Scientist: A histidine sits on a strand at the heart of this site, with a glutamate-rich helix nearby. The target is a DUF4936 domain-containing protein from Rhodocyclales.

Target: MDRSTEPIDFYVYFRLREDIDQQDAAAGILAMQAALARRTGVSGRLMRRRGDPRTWMEIYEAVTDPAGFEHALAETVAEHKLGELLEPGSARHLEQFVQCV

Starting minibinder: MDELRRAIEAVAEQSGGAIRAYARPDEPLFGLPARAVFAELRRPDGSWRSVLQISMRADDEYADRMLALYLRIALREWEEENQ

Predicted starting complex, target first:
């Protein structure tokens, strides 16, 4: 099999605003992830930083069409207004990783 | 870079100044330089509301294209709300 392109794992982490109900925030992000999964076939996970309950991370593994996925992620996040969940002045941090072997 | 600069300028022009955008250095991501892009919408009372906040590694030309994409999406959403 020709593996000229490698799967990419996407990690998006951010800090939630203080004055939001975390159950509501989680429901909103999970709804976004469900819509994204319908569009891309990529299931997301949602994690909270141990010891820092306002720092959360979305995880999307084994993405084989990274440009298409990034476009769909950006659109779906905007449609679900996830920027409104963030600590003022902060941003969503996007990282991409590949396996070493 | 050039694509991000053009996107920042275009958002301000196409919204008639109702959206402004800027980029700044951000805290390094795993020791590598990062850049954050922000966009704000002007309310009728003259105050500004944040509508985009995204950060990526600064030295990656691909990341700059993605930041520009986020700006274009924000403009499209603003245009739909203001029709």
């Amino acid at each position: 099999m020709d593996r000229s392109t490698e799967p990419i794992d996407f990690y998006v982490y951010f800090r939630l605003r203080e004055d939001i109900d975390q159950q509501d925030a989680a429901a909103g992000i999970l709804a976004m992830q469900a819509a994204l999964a319908r569009r891309t076939g990529v299931s997301g996970r949602l994690m909270r930083r141990r010891g820092d309950p306002r720092t959360w991370m979305e995880i999307y593994e084994a993405v084989t069409d990274p440009a298409g996925f990034e476009h769909a992620l950006a659109e779906t996040v905007a449609e679900h207004k996830l920027g409104e969940l963030l600590e003022p002045g902060s941003a969503r941090h996007l990282e991409q990783f590949v396996q070493c072997v | 870079m050039d694509e991000l600069r053009r996107a920042i300028e275009a958002v301000a022009e196409q919204s008639g100044g109702a959206i402004r955008a800027y980029a700044r250095p951000d805290e390094p991501l795993f020791g590598l330089p990062a850049r954050a892009v922000f966009a704000e919408l002007r309310r009728p009372d003259g105050s500004w509301r944040s509508v985009l906040q995204i950060s990526m590694r600064a030295d990656d030309e691909y990341a700059d294209r993605m930041l520009a994409l986020y700006l274009r999406i924000a403009l499209r959403e603003w245009e739909e709300e203001n029709q």

How do they meet?

Colleague: The binder's third strand pairs with the target's Arg92 and Leu94, either side of that histidine, His93. Its second helix lies along the target's helix from Glu70 onward. All structures and outcomes here are computed, not measured.

Scientist: Is binding preserved, improved or reduced when the binder changes glutamine 53 to serine, methionine 56 to aspartate, tyrosine 70 to methionine and glutamate 77 to isoleucine?

Colleague: Reduced, in the prediction, and the mutant has no reliable placement. On the third strand, Gln53 originally touches the target's Leu86 and Ala91, and Met56 its Leu94. On the helix, Tyr70 and Glu77 meet its Ala74 and Ala78. A charged aspartate may suit that leucine poorly, but no replacement is isolated.

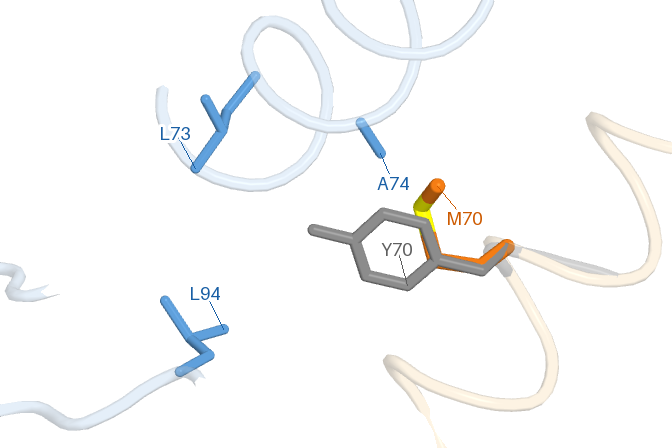
Tyrosine 70 to methionine, overlaid on the earlier pose near the target's Leu73, Ala74 and Leu94, with the old side chain gray, the new orange and the target blue. Each close-up shows one of several predicted models, with close polar atoms joined by dashes; only those that persist from model to model count as bonds in the text.

Scientist: Could proline 28 to serine with glutamine 53 to glutamate weaken the interaction?

Colleague: Unlikely; it should strengthen it greatly. Glu53 keeps glutamine's contacts, and Ser28, on the first strand, only grazes the target. But the binder's Leu29 now rests against the target's Tyr13 and hydrogen-bonds to it through the backbone, while Ser55 bonds to the target's His93. Some contacts go, including those of the binder's loop with the target's Glu95 and Phe97. Removing proline may let that loop settle differently, though either replacement could be responsible. This becomes the working design.

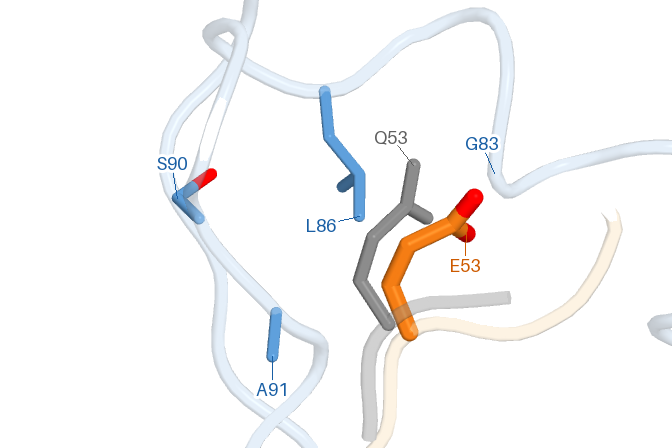
Glutamine 53 to glutamate, beside the target's Gly83, Leu86 and Ala91.

Scientist: Is the binder improved by leucine 29 to lysine, glutamate 53 to lysine, isoleucine 54 to aspartate and glutamate 77 to asparagine?

Colleague: It appears not; predicted binding worsens sharply, with no trustworthy pose. Charges replace the leucine against the target's Tyr13 and the isoleucine against its Arg92, and position 53 reverses charge. Losing those nonpolar surfaces plausibly contributes.

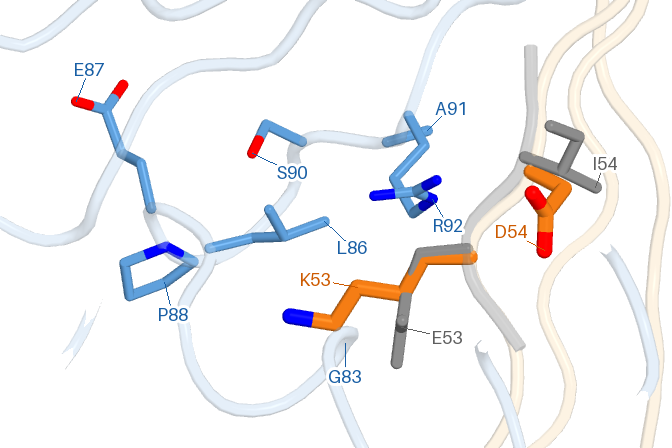
Glutamate 53 to lysine and isoleucine 54 to aspartate, near the target's Leu86, Ala91 and Arg92.

Scientist: Relative to the working design, does phenylalanine 38 to glutamate with tyrosine 70 to tryptophan bind tighter or looser?

Colleague: Much looser, as modelled, and its position is uncertain. Phe38, on the second strand, covers the target's Gly89, Ser90 and Ala91, which glutamate would probably do poorly. Tryptophan also brings more bulk toward the target's Ala74.

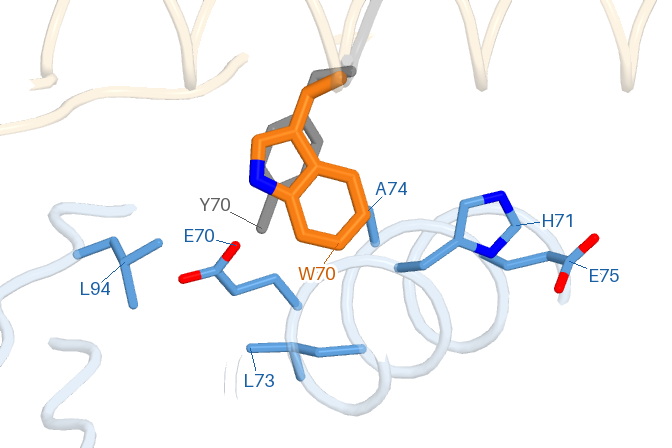
Tyrosine 70 to tryptophan, overlaid on the earlier pose near the target's Glu70, Ala74 and Leu94.

Scientist: What happens to binding with arginine 6 to alanine and tyrosine 70 to phenylalanine?

Colleague: It is predicted to fall steeply, with no settled pose. Arg6, on the first helix, has no steady target contact, and phenylalanine removes only a hydroxyl from the ring against the target's Ala74. The contacts don't explain this.

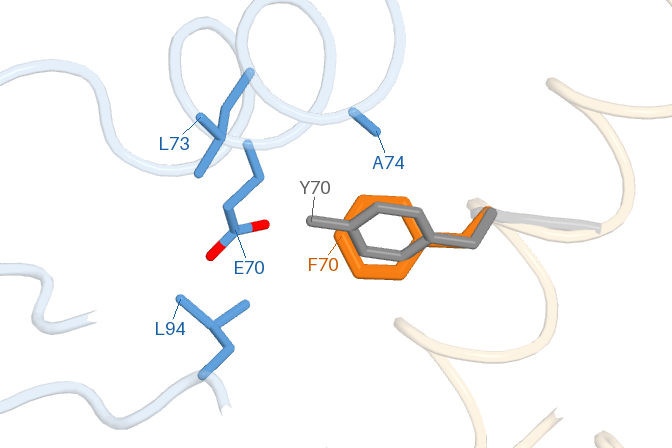
Tyrosine 70 to phenylalanine, overlaid on the earlier pose near the target's Leu73, Ala74 and Leu94.

Scientist: Could phenylalanine 38 to leucine alone weaken the interaction?

Colleague: Yes, it is expected to weaken it greatly. Leucine loses steady contact with the target's Gly89, Ser90 and Ala91. Such small residues leave backbone exposed, and a broad, flat ring seems to cover it where a shorter, branched chain cannot.

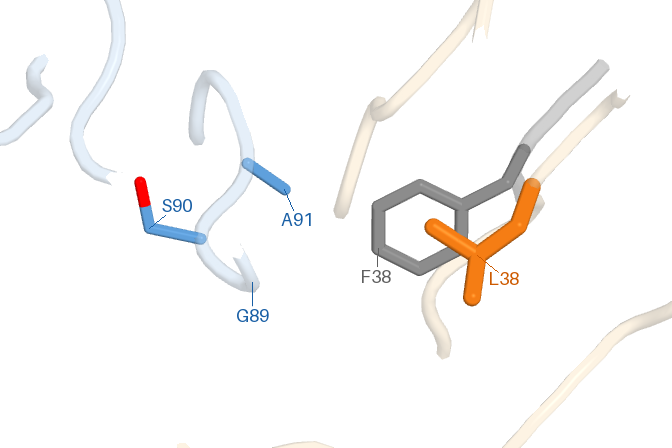
Phenylalanine 38 to leucine, beside the target's Gly89, Ser90 and Ala91.

Scientist: Does glutamate 53 to glutamine with serine 55 to methionine improve the binder?

Colleague: It appears not; computed binding is far worse. Strand pairing survives and Gln53 keeps the same contacts, but Met55 lacks serine's hydrogen bond to the target's His93. Methionine may be too bulky there, or the lost charge at 53 may matter.

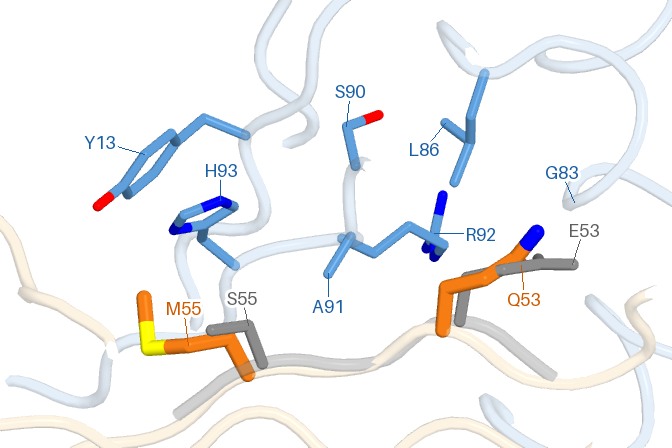
Glutamate 53 to glutamine and serine 55 to methionine, near the target's Leu86, Arg92 and His93.

Scientist: Is the isoleucine 73 to valine mutant tighter or looser?

Colleague: Tighter, by prediction, so it becomes the working design. Both side chains rest against the target's Ala74 and Glu75, so the contacts give no reason. Perhaps one carbon fewer lets the helices sit together more comfortably.

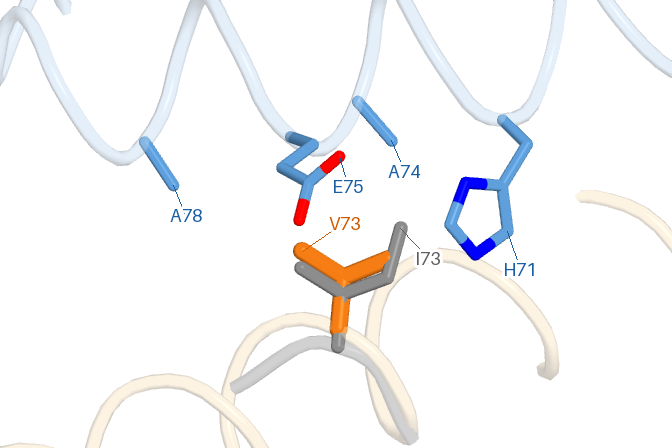
Isoleucine 73 to valine, facing the target's His71, Ala74, Glu75 and Ala78.

Scientist: Is binding preserved, improved or reduced by phenylalanine 30 to tyrosine, leucine 69 to valine, arginine 76 to lysine and glutamate 77 to serine?

Colleague: Greatly reduced in the model, which cannot place it reliably. Phe30, in the loop, has no steady contact to lose. On the helix, Leu69 lies against the target's Glu70 and His71, and Arg76 hydrogen-bonds to that histidine. Shorter replacements may miss them, outweighing any relief from removing Glu77 near the target's Glu79.

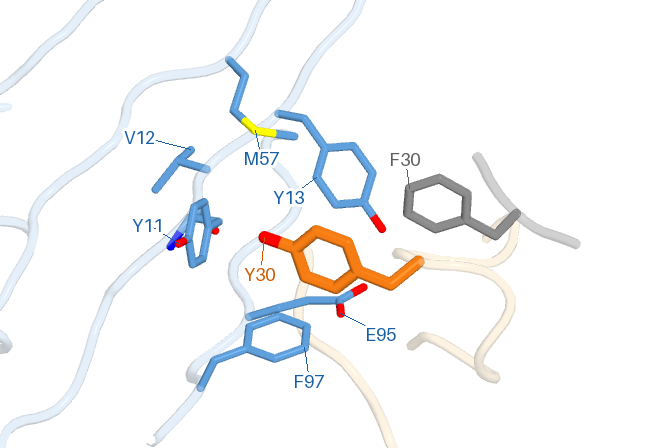
Phenylalanine 30 to tyrosine, overlaid on the earlier pose near the target's Tyr13, Met57 and Phe97.

Scientist: Could phenylalanine 30 to methionine, serine 55 to glycine, tyrosine 70 to histidine and glutamate 77 to leucine weaken binding?

Colleague: Unlikely; they should strengthen it, and all are carried forward. Leu77 removes the like charge near the target's Glu79, His70 still meets its Ala74, and Met30 makes no steady contact. Gly55 keeps the strand pairing without serine's bond to the target's His93, so that bond looks dispensable here. The binder's Asp26 now lies against that histidine, and Leu29 reaches the target's Arg49. Credit belongs to the set.

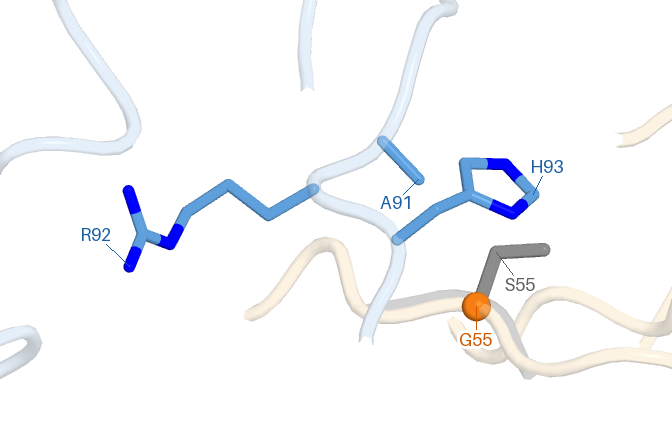
Serine 55 to glycine, beside the target's Ala91, Arg92 and His93.

Scientist: Is the binder improved by aspartate 26 to glutamine and methionine 66 to isoleucine?

Colleague: It appears so in the prediction, and this is the new working design. On the first strand, the longer Gln26 keeps aspartate's hydrogen bond to the target's His93 and adds one to its Gly89 backbone, which the binder's Arg24 releases. On the helix, Ile66 retains the target's Glu70 and Leu94 but leaves its Gln96. The binder's Arg65 gains a salt bridge to that glutamate. These polar links may explain the gain.

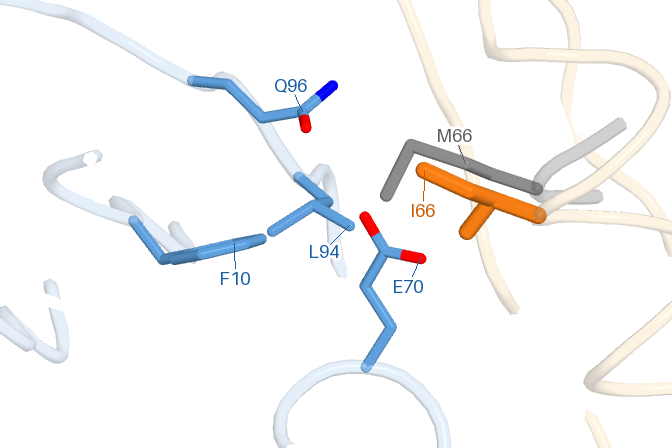
Methionine 66 to isoleucine, near the target's Phe10, Glu70, Leu94 and Gln96.

Scientist: Tighter or looser with leucine 29 to phenylalanine and leucine 77 to isoleucine?

Colleague: Looser, as computed. Phe29 keeps the hold on the target's Tyr13 and also reaches its Arg49 and Met57, while Ile77 leaves its Glu79 and only brushes Ala78. Extra contact in the loop does not guarantee a better design.

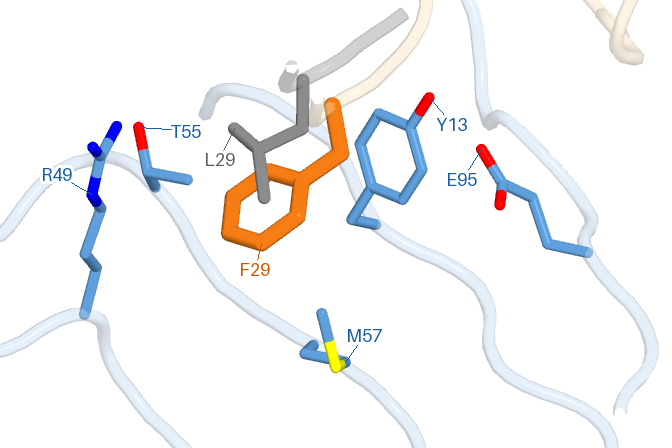
Leucine 29 to phenylalanine, among the target's Tyr13, Arg49 and Met57.

Scientist: How does binding fare with serine 28 to tyrosine and histidine 70 to threonine?

Colleague: It is predicted to drop heavily, with no dependable pose. Tyrosine may crowd the target's Tyr13 and Glu95, which serine only skims, or threonine may fall short of its Ala74.

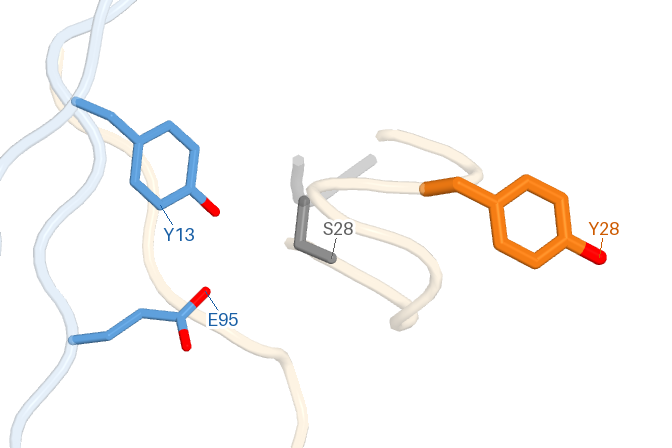
Serine 28 to tyrosine, overlaid on the earlier pose near the target's Tyr13 and Glu95.

Scientist: Could glutamate 27 to glutamine weaken the interaction?

Colleague: Unlikely; predicted binding stays similar. Either residue on this first strand hardly reaches the target's His93, so the charge seems unimportant. The working design keeps glutamate.

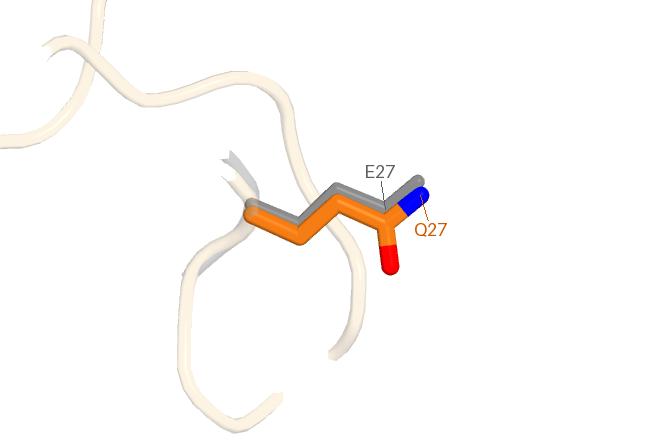
Glutamate 27 to glutamine, with no target residue close enough to draw.

Scientist: Does glutamine 26 to histidine with leucine 29 to glutamine improve it?

Colleague: It appears not; modelled binding worsens. His26 loses the hydrogen bonds to the target's Gly89 and His93. Gln29 trades the backbone bond to its Tyr13 for bonds to its Arg49 and Ala91, and the binder's Phe38 slips off the target's Gly89 and Ser90. The new bonds apparently don't compensate.

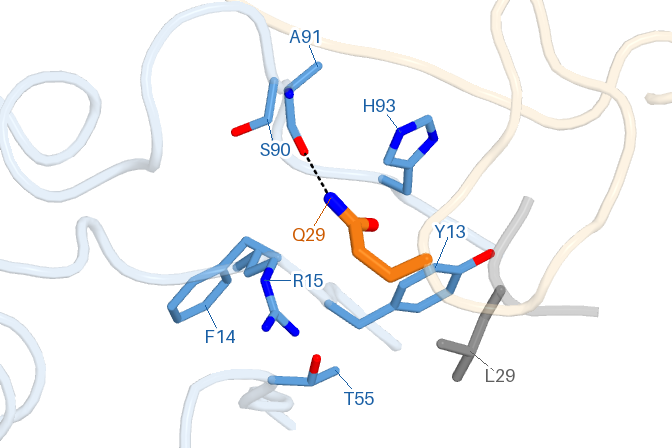
Leucine 29 to glutamine, near the target's Tyr13, Phe14, Arg15 and Ala91.

Scientist: Tighter or looser with serine 28 to glutamate, leucine 29 to phenylalanine, alanine 34 to valine and arginine 76 to lysine?

Colleague: Much looser, by prediction. Glu28 makes no steady contact, Phe29 lacks the backbone bond to the target's Tyr13, and Val34, on the second strand, remains marginal. Lys76 loses arginine's hydrogen bond to the target's His71 and salt bridge to its Glu75. The binder's Gln26 also lets go, so the damage looks widely spread.

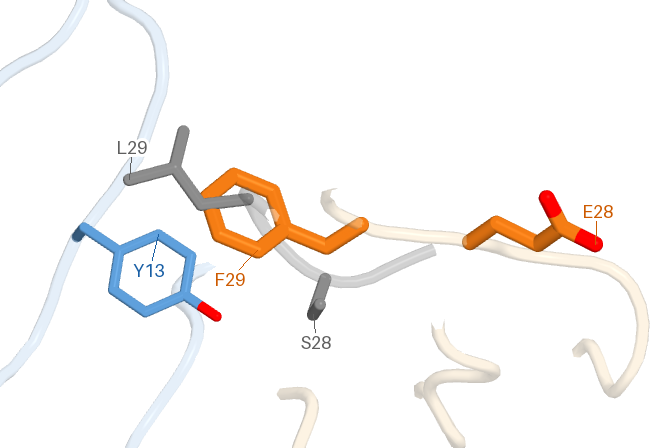
Leucine 29 to phenylalanine and serine 28 to glutamate near the target's Tyr13, with the old binder overlaid on the new pose.

Scientist: Is binding preserved, improved or reduced by glutamate 27 to asparagine and leucine 69 to arginine?

Colleague: Reduced, in the model. Asn27 stays peripheral. Arg69 forms a salt bridge with the target's Glu70, but the binder's Arg65 loses its own, and leucine's fit against the target's Glu70 and His71 disappears. The mutant seems to give up packing merely to relocate a bridge.

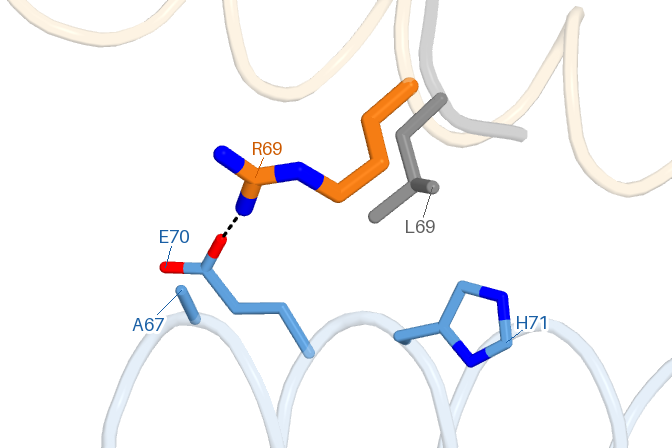
Leucine 69 to arginine, beside the target's Ala67, Glu70 and His71.

Scientist: Which design is best overall?

Colleague: The working design that gained Gln26 and Ile66. It also carries Ser28, Met30, Glu53, Gly55, His70, Val73 and Leu77, and is predicted to bind far better than the start, with a confident interface.

Its sequence: MDELRRAIEAVAEQSGGAIRAYARPQESLMGLPARAVFAELRRPDGSWRSVLEIGMRADDEYADRILALHLRVALRLWEEENQ

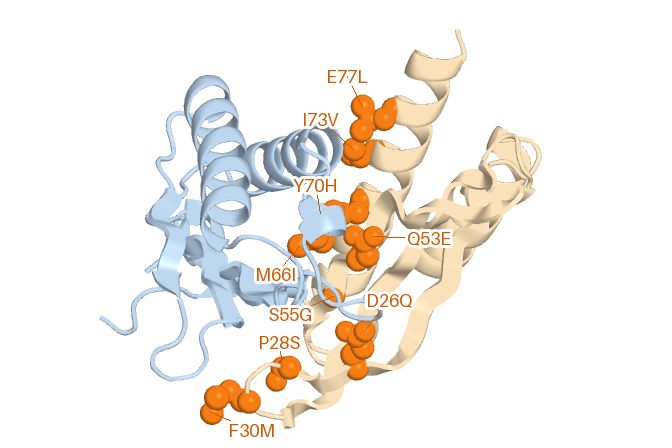
The final complex, with the target pale blue, the binder pale orange and side chains that differ from the start as orange spheres.

Scientist: So what does this target want?

Colleague: The predictions favor backbone pairing from binder positions 53 and 55 to the target's Arg92 and Leu94, and phenylalanine at 38 over its Gly89 to Ala91. Along the helix, they favor valine at 73 against the target's Ala74. Those two side chains have the clearest support, since other gains and losses come from combined replacements.

With that caution, the favored binder has a small residue at 55, glutamate at 53, Gln26 bonding to the target's His93 and Gly89, and Leu29 against its Tyr13. Nonpolar side chains at 56, 66 and 69 cover the target's Leu94, Glu70 and His71, His70 meets its Ala74, and arginines at 65 and 76 pair with its Glu70 and Glu75. The predictions argue against shrinking the ring at 38 and, more tentatively, against bulk at 28 or 55, charges in place of nonpolar contacts, and an acid facing the target's Glu79.